User: The target is a NIPSNAP domain-containing protein from a Chloroflexota bacterium, possibly just one domain of it: MAIVHRRTFFGKPGEGDKIIALLKQGEKLFIKFGMKYKARILSDYNSGRTDRIIWEWEVSSLGQLDADMEKAMKDPKAGAEFGAWFGKLTPLITHAEVDNLAVK

The starting binder is a nanobody: QVQLQESGGGLVAAGGSLRLSCAASGNTSPIYAWGWYRQAPGKERELVASIGVLGELNYADSVKGRFTISRDNAKNTVYLAMASLKPEDTAVYYCAARETVSFSGSHIKESEYDYWGQGTQVTVSS

Modelled complex:
């Protein structure tokens, strides 16, 4: 059963394009440290939800997703690079929401 | 030796507000996720709210719209703003902290938090 891990970033006004760029960099960073999932980045299309950016990953198990991240973060290079990436992203958003959705 | 210290509990009339705080000290790594739990007499401890490193918010259905979790990373502190309090909110409130990054954004299981506070009593009178 596939699970869609959806993360919605609620961007500060005008920050949507920067968030998209950072998510694209983040996808490469995750792949570099062994975390390659089917992913997509979505933005609003005429629904009035400006600067909300959705990042979806298709995973087989949430437990494996968290285990993969924990393993990656034990590498000091990964810790430094993910930390820097988190630091660039968090000032652009007010918060995030996560939905984990089963594919039927 | 990480310690979490809750404050801000007390007695308040129904419909009132309280703001809980929890400060961490002694941690050698950043706190990646915070949670607030509560335990009423005769009930199991339950999640109230959690907040992750990227601002990932989770709320129990019973408090959504009334409670707000927030964090101040510079002060190593998590907050729980509680409004429109009901007698059913009466419980001991515990803060919890996790140093391990969790990316799934699902409910961090109670067993996955690394550190726990001593608890602060919130009593809502009818």
């Amino acid at each position: 059963m596939a699970i869609v891990h959806r993360r919605t970033f609620f961007g500060k006004p005008g920050e949507g394009d920067k968030i998209i760029a950072l998510l694209k960099q983040g996808e490469k960073l995750f792949i570099k440290f062994g975390m390659k999932y089917k992913a997509r980045i979505l933005s609003d299309y005429n629904s009035g939800r400006t600067d909300r950016i959705i990042w979806e990953w298709e995973v087989s198990s949430l437990g494996q997703l968290d285990a993969d991240m924990e393993k990656a973060m034990k590498d000091p290079k990964a810790g430094a690079e993910f930390g820097a990436w988190f630091g660039k992203l968090t000032p652009l958003i007010t918060h995030a929401e996560v939905d984990n959705l089963a594919v039927k | 030796q990480v310690q979490l210290q809750e404050s801000g509990g007390g007695l308040v009339a129904a419909g009132g507000s309280l703001r809980l705080s929890c400060a961490a000290s002694g941690n050698t790594s950043p706190i990646y996720a915070w949670g607030w739990y509560r335990q009423a007499p005769g009930k199991e401890r339950e999640l109230v709210a959690s907040i992750g490193v990227l601002g990932e918010l989770n709320y129990a259905d019973s408090v959504k719209g009334r409670f707000t979790i927030s964090r101040d990373n510079a002060k190593n502190t998590v907050y729980l703003a509680m409004a429109s309090l009901k007698p059913e909110d009466t419980a001991v409130y515990y803060c919890a902290a996790r140093e391990t990054v969790s990316f799934s954004g699902s409910h961090i299981k109670e067993s996955e938090y690394d550190y726990w506070g001593q608890g602060t009593q919130v009593t809502v009178s009818s």

What is the site like?

Reply: It combines helices, which supply residues such as Phe30, Asp66, Met69 and Phe86, with strands carrying His5, Arg7, Trp57 and Ala96. The nanobody's CDR2 forms backbone hydrogen bonds with target Ala96, and its Glu56 makes a salt bridge to target Arg7. CDR3 reaches both helix and strand residues.

All structures and binding effects here are computed, not measured. Numbering runs sequentially along each chain, with no antibody scheme. Each trial is compared with the template, the best design so far.

User: What does Tyr32Ile do in CDR1?

Reply: It ranks worse. The binder's tyrosine only grazes target Met73 and Phe86, yet with isoleucine the complex cannot be placed reliably. Such light contacts hardly explain that, though a side chain branching next to the backbone may disturb the loop.

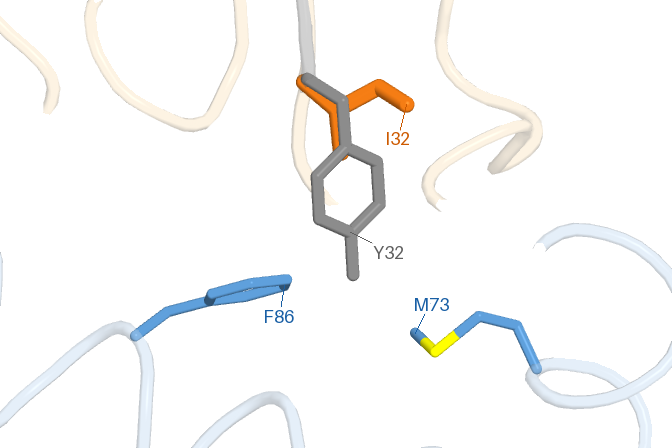
Tyr32Ile is overlaid on the template's pose near target Met73 and Phe86, with the old side chain gray, the new one orange and target residues blue. These views use one predicted model apiece and draw its polar contacts as dashes; a bond that most other predictions lack is treated as absent in the text.

User: And Phe103Lys, in CDR3?

Reply: Predicted affinity decreases sharply. The phenylalanine lies against target Arg7, Phe30, Trp57 and Met69, while its backbone hydrogen-bonds to His5, Arg7 and Asp66. The lysine variant has no dependable pose. It probably suffers both from losing the ring and from bringing a positive charge into a largely nonpolar pocket beside an arginine.

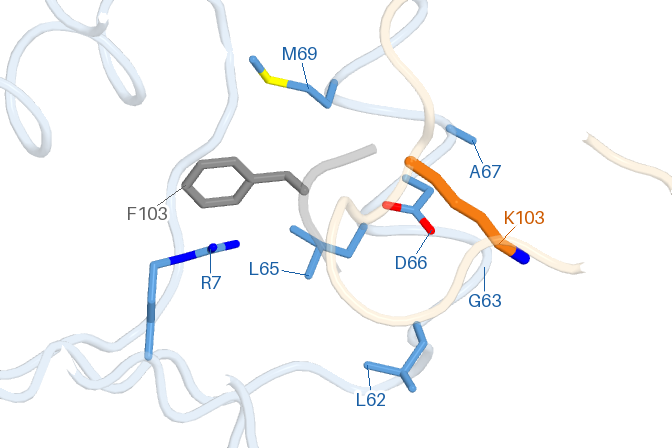
Phe103Lys is overlaid on the template's pose among target residues including Arg7, Leu65, Asp66 and Met69.

User: How does Thr100Tyr fare in the same loop?

Reply: It comes out behind in the prediction. The threonine has no consistent contact with the target, and with tyrosine the binding arrangement becomes uncertain. No lost contact accounts for this, but the large ring may crowd CDR3.

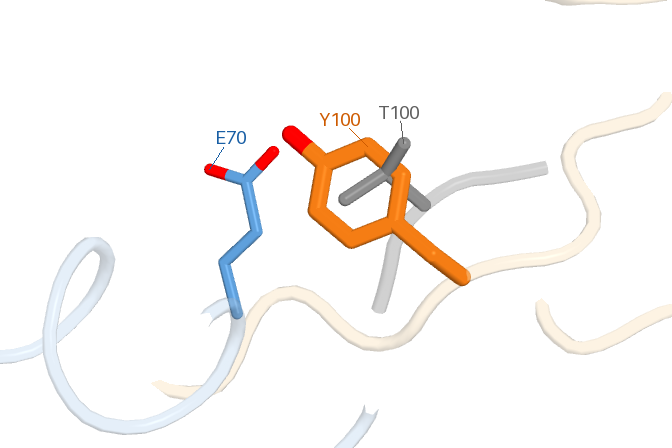
Thr100Tyr is shown with target Glu70.

User: What about Ser104Phe?

Reply: That ranks lower. The binder's serine rests against target Leu62 and hydrogen-bonds to Asp66, while its backbone bonds to His5, Asp66 and Asn100. Phenylalanine yields no trustworthy pose. It lacks the hydroxyl and is likely too bulky for this close polar network.

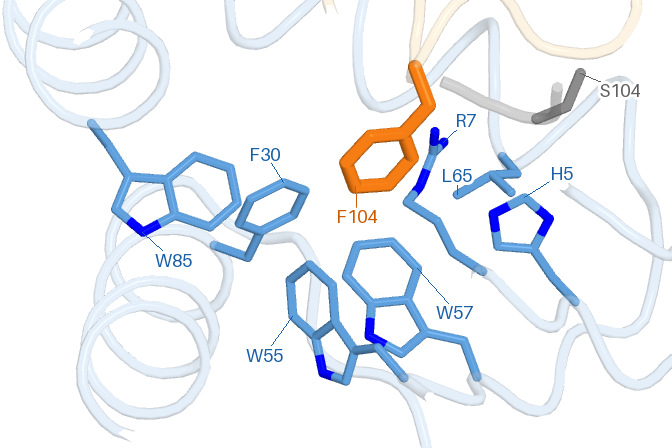
Ser104Phe is overlaid on the template's pose near target His5, Arg7, Phe30, Trp55, Trp57, Leu65 and Trp85.

User: What happens with Ser102Asn, also in CDR3?

Reply: Predicted affinity increases, and this variant becomes the template. Serine and asparagine both just brush target Asp66. The new contacts appear elsewhere, as binder Tyr32 settles against target Met73 and binder Leu54 against target Arg7. The benefit may therefore come indirectly, from a small shift in how the loops sit.

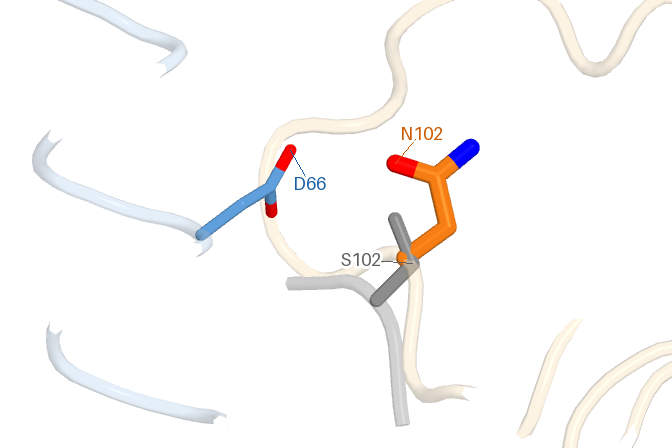
Ser102Asn is shown beside target Asp66.

User: How does Leu57Ile compare, in CDR2?

Reply: It ranks worse. The leucine leans on target His95 and forms a backbone hydrogen bond with Ala96, whereas isoleucine only skims both. Moving the branch closer to the backbone seems to loosen the pairing with the target strand in this template.

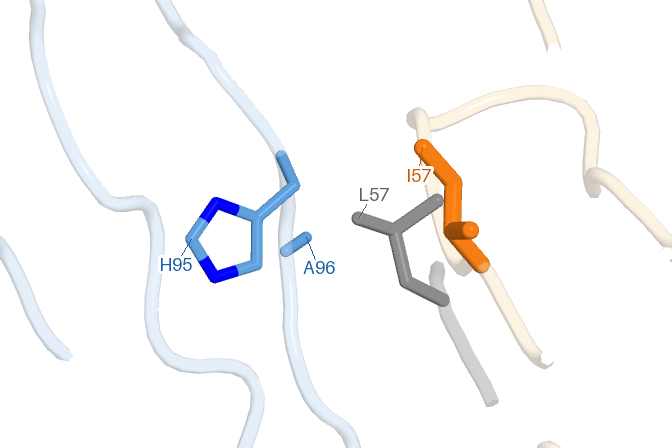
Leu57Ile is shown with target His95 and Ala96.

User: What comes of Ser106Pro in CDR3?

Reply: It falls far behind in the prediction. The serine makes only glancing contact with target Leu62, Asp66 and Asn100, but proline leaves the pose unresolved. Proline restricts the backbone and has no amide hydrogen, so it may distort the stretch that presents binder Phe103 and Ser104.

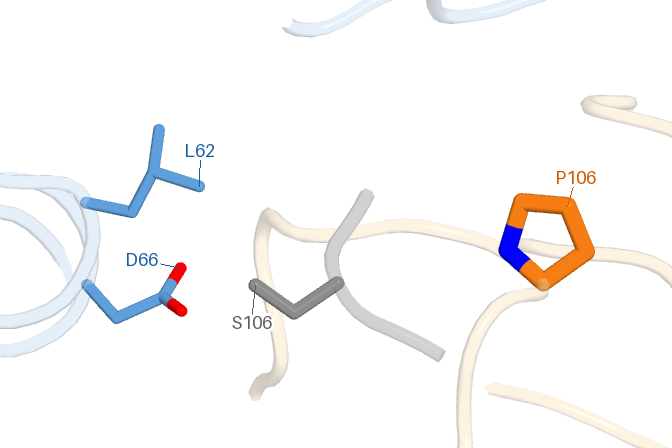
Ser106Pro is overlaid on the template's pose near target Leu62 and Asp66.

User: And Thr100Ala?

Reply: The ranking is essentially unchanged, so the template keeps threonine. Neither residue holds a lasting contact with the target. Together with the tyrosine result, this suggests that the position can spare its hydroxyl but has trouble accommodating a large ring.

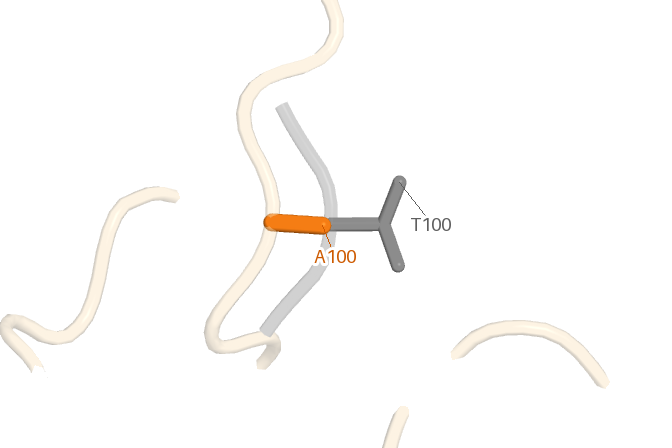
Thr100Ala is shown with no target residue near enough to draw.

User: What does Ser106Ile do?

Reply: Predicted affinity decreases. Isoleucine makes firmer contact with target Leu62 than serine does, but the light touches on Asp66 and Asn100 disappear. An added hydrophobic contact is no guarantee of a gain. As with proline, the loop may prefer a small, polar, less constrained residue here.

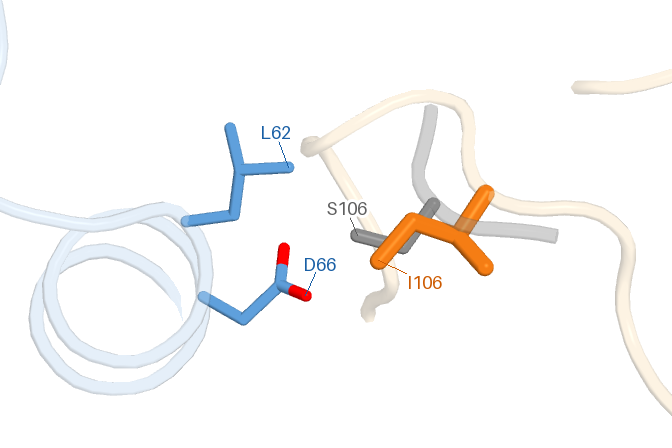
Ser106Ile is shown with target Leu62 and Asp66.

User: How about Gly55Leu in CDR2?

Reply: It ranks higher and is carried forward in the template. Glycine offers only a backbone hydrogen bond to target Ala96. Leucine keeps that bond and lays its side chain across target Thr90, Ile93 and His95. Covering this patch apparently outweighs the loss of contact between binder Leu54 and target Arg7.

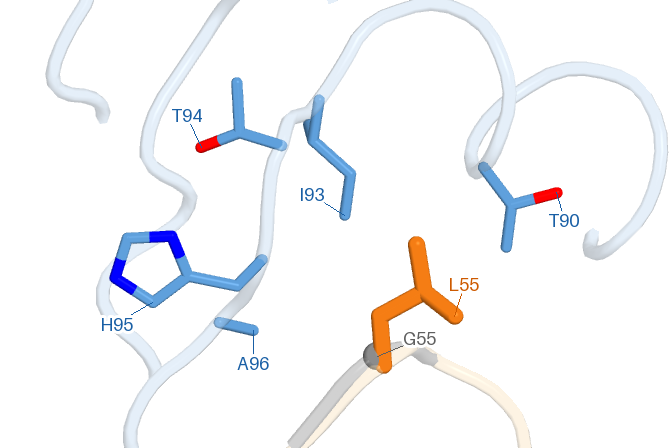
Gly55Leu is shown with target Thr90, Ile93, Thr94, His95 and Ala96.

User: What is the effect of Asn102His?

Reply: It comes out level, and asparagine stays. Histidine grazes target Asp66 just as asparagine does, which fits a position at the rim of the interface. The contacts do not reveal why these side chains should be preferable to the original serine.

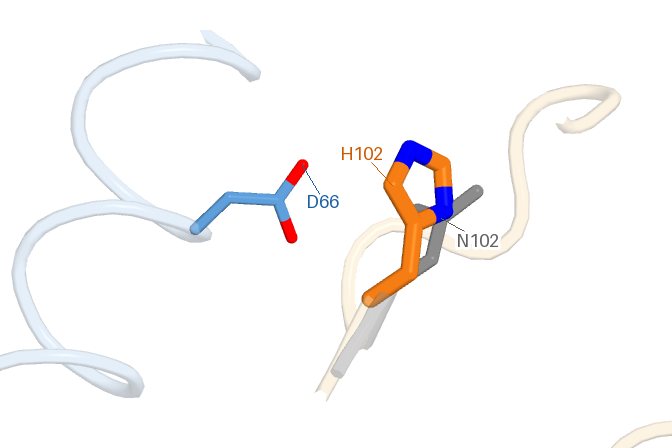
Asn102His is shown beside target Asp66.

User: And Leu55Arg?

Reply: The design ranks worse. Arginine retains the contact with target Thr90 and the backbone bond to Ala96, and adds hydrogen bonds to the backbone of Thr90 and Ile93. However, it gives up leucine's packing against Ile93 and His95 and puts a positive charge near target Lys12. That repulsion plausibly outweighs the new bonds. Elsewhere, binder Leu54 loses target Trp85, while binder Phe103 gains target Leu65.

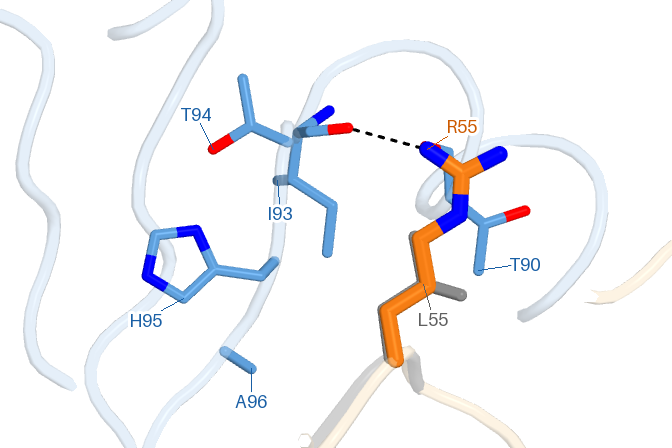
Leu55Arg is shown with target Thr90, Ile93, Thr94, His95 and Ala96.

User: What about Leu55His?

Reply: Predicted affinity is about the same, so leucine remains. Histidine keeps target Thr90 and the Ala96 backbone bond but lacks the packing against Ile93 and His95. Binder Leu54 picks up target Arg7 and Phe9, perhaps compensating. Since histidine is usually neutral, this supports charge as a cause of arginine's poorer showing.

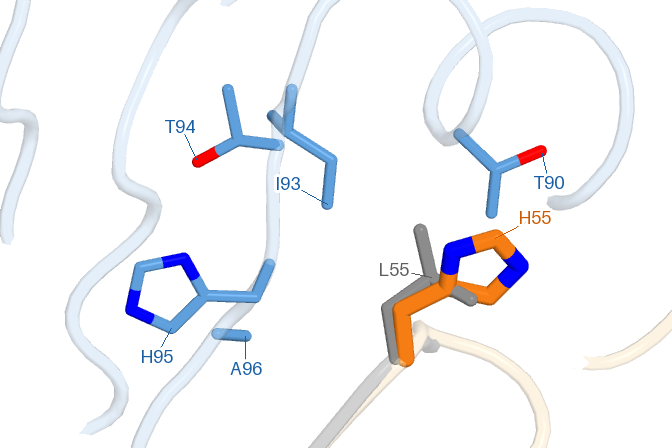
Leu55His is shown with target Thr90, Ile93, Thr94, His95 and Ala96.

User: How does Gly105Ile do in CDR3?

Reply: It ranks lower. Glycine sits lightly against target His5, Val98 and Asn100, while isoleucine brushes only Val98. Next door, binder Ser104 loses its backbone bond to target His5 and its contact with Leu62, and binder Leu54 parts from target Trp85. The loop probably needs glycine's small size or flexibility to sit closely.

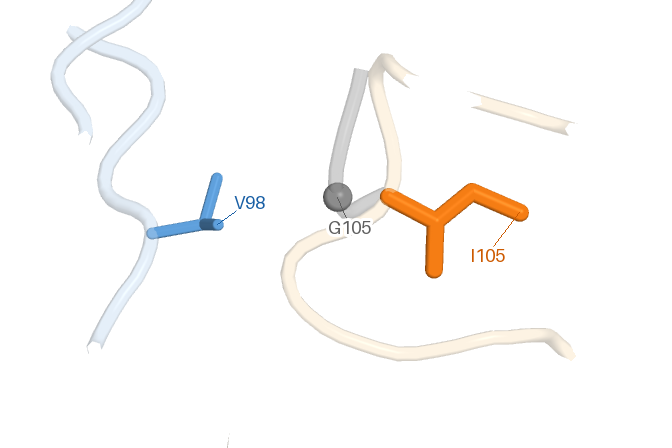
Gly105Ile is shown with target Val98.

User: What does Leu57Ile do on the present template?

Reply: This time it ranks about even, and the template keeps leucine. Isoleucine preserves both the contact with target His95 and the backbone bond to Ala96. The only sequence difference from the earlier trial is binder Leu55, which may steady CDR2 against the strand. A mutation's effect can depend on its neighbors.

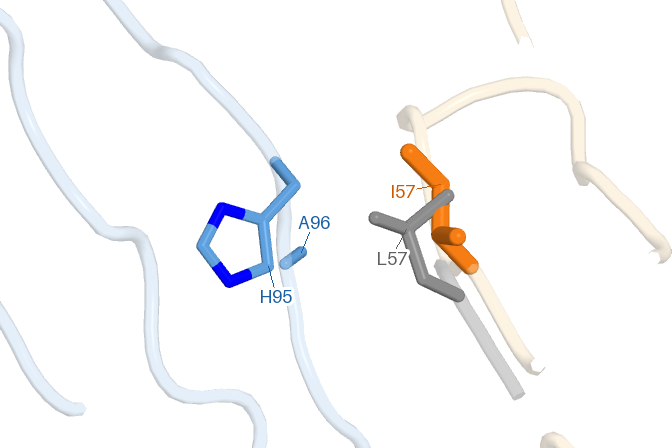
Leu57Ile is shown on the Leu55 template with target His95 and Ala96.

User: And Tyr32Met?

Reply: The prediction shows no clear change, so tyrosine stays. Methionine touches target Met73 more lightly than tyrosine does, while binder Phe103 gains target Leu65. The aromatic ring appears dispensable here. An unbranched chain may fit more easily than isoleucine, although the two mutations are made on different templates.

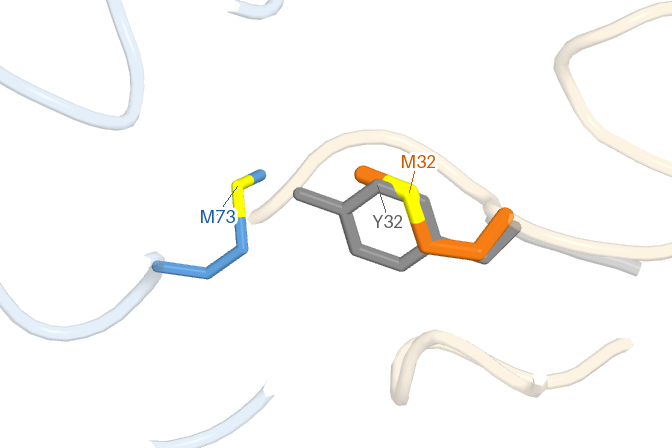
Tyr32Met is shown with target Met73.

User: What happens with Phe103Trp?

Reply: It comes out ahead in the prediction and becomes the template. Tryptophan keeps phenylalanine's contacts with target Arg7, Phe30, Trp57 and Met69 and extends to Trp55, Leu65 and Trp85. Its backbone still bonds to Arg7 and Asp66, and regains a bond to His5 that the preceding template lacks. Binder Leu54 also gains target Phe9 and Leu89. The larger ring system seems to fill the aromatic pocket more completely.

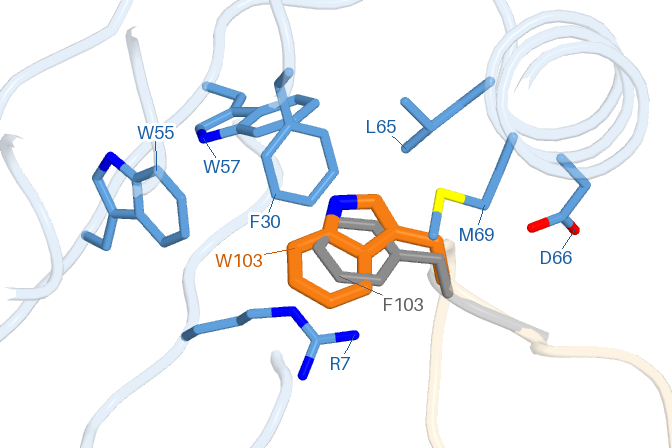
Phe103Trp is shown with target Arg7, Phe30, Trp55, Trp57, Leu65, Asp66 and Met69.

User: Which design is best overall?

Reply: The one carrying Gly55Leu, Ser102Asn and Phe103Trp. It ranks far better than the start, and its interface is predicted with confidence.

Its sequence is: QVQLQESGGGLVAAGGSLRLSCAASGNTSPIYAWGWYRQAPGKERELVASIGVLLELNYADSVKGRFTISRDNAKNTVYLAMASLKPEDTAVYYCAARETVNWSGSHIKESEYDYWGQGTQVTVSS

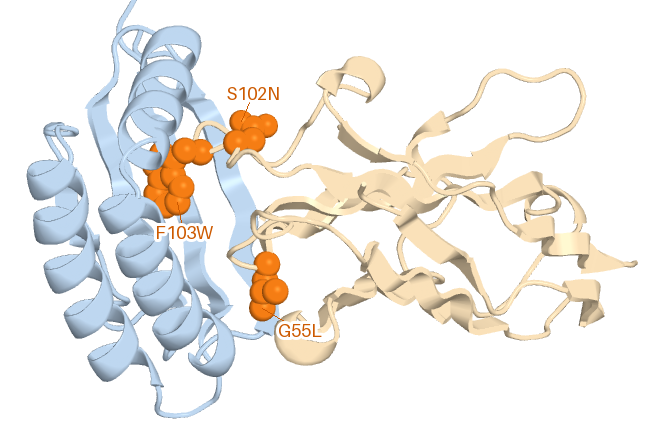
The whole final complex shows the target in pale blue, the binder in pale orange and the side chains that differ from the start as orange spheres.

User: What does this target want from a binder?

Reply: The predictions favor a large aromatic side chain at binder position 103, with tryptophan the best of those tried, in the pocket lined by target Phe30, Trp55, Trp57, Met69 and Trp85. Beside it, they favor Ser104 for its hydrogen bonding to target Asp66, followed by the small Gly105 and Ser106. Position 102 does well with asparagine or histidine, and position 100 with threonine or alanine.

In CDR2, they favor backbone pairing with target Ala96 through binder positions 55 and 57. Leucine or histidine suits 55, against target Thr90, and leucine is the steadier choice at 57. Tyrosine or methionine serves at CDR1 position 32. Binder Val53, Leu54 and Val101 add nonpolar contacts and Glu56 keeps its salt bridge to target Arg7, though no trial tests those positions.

The changes to avoid, by these predictions, are lysine at 103, arginine at 55, isoleucine at 32, bulky side chains at 100 or 104 through 106, and proline at 106.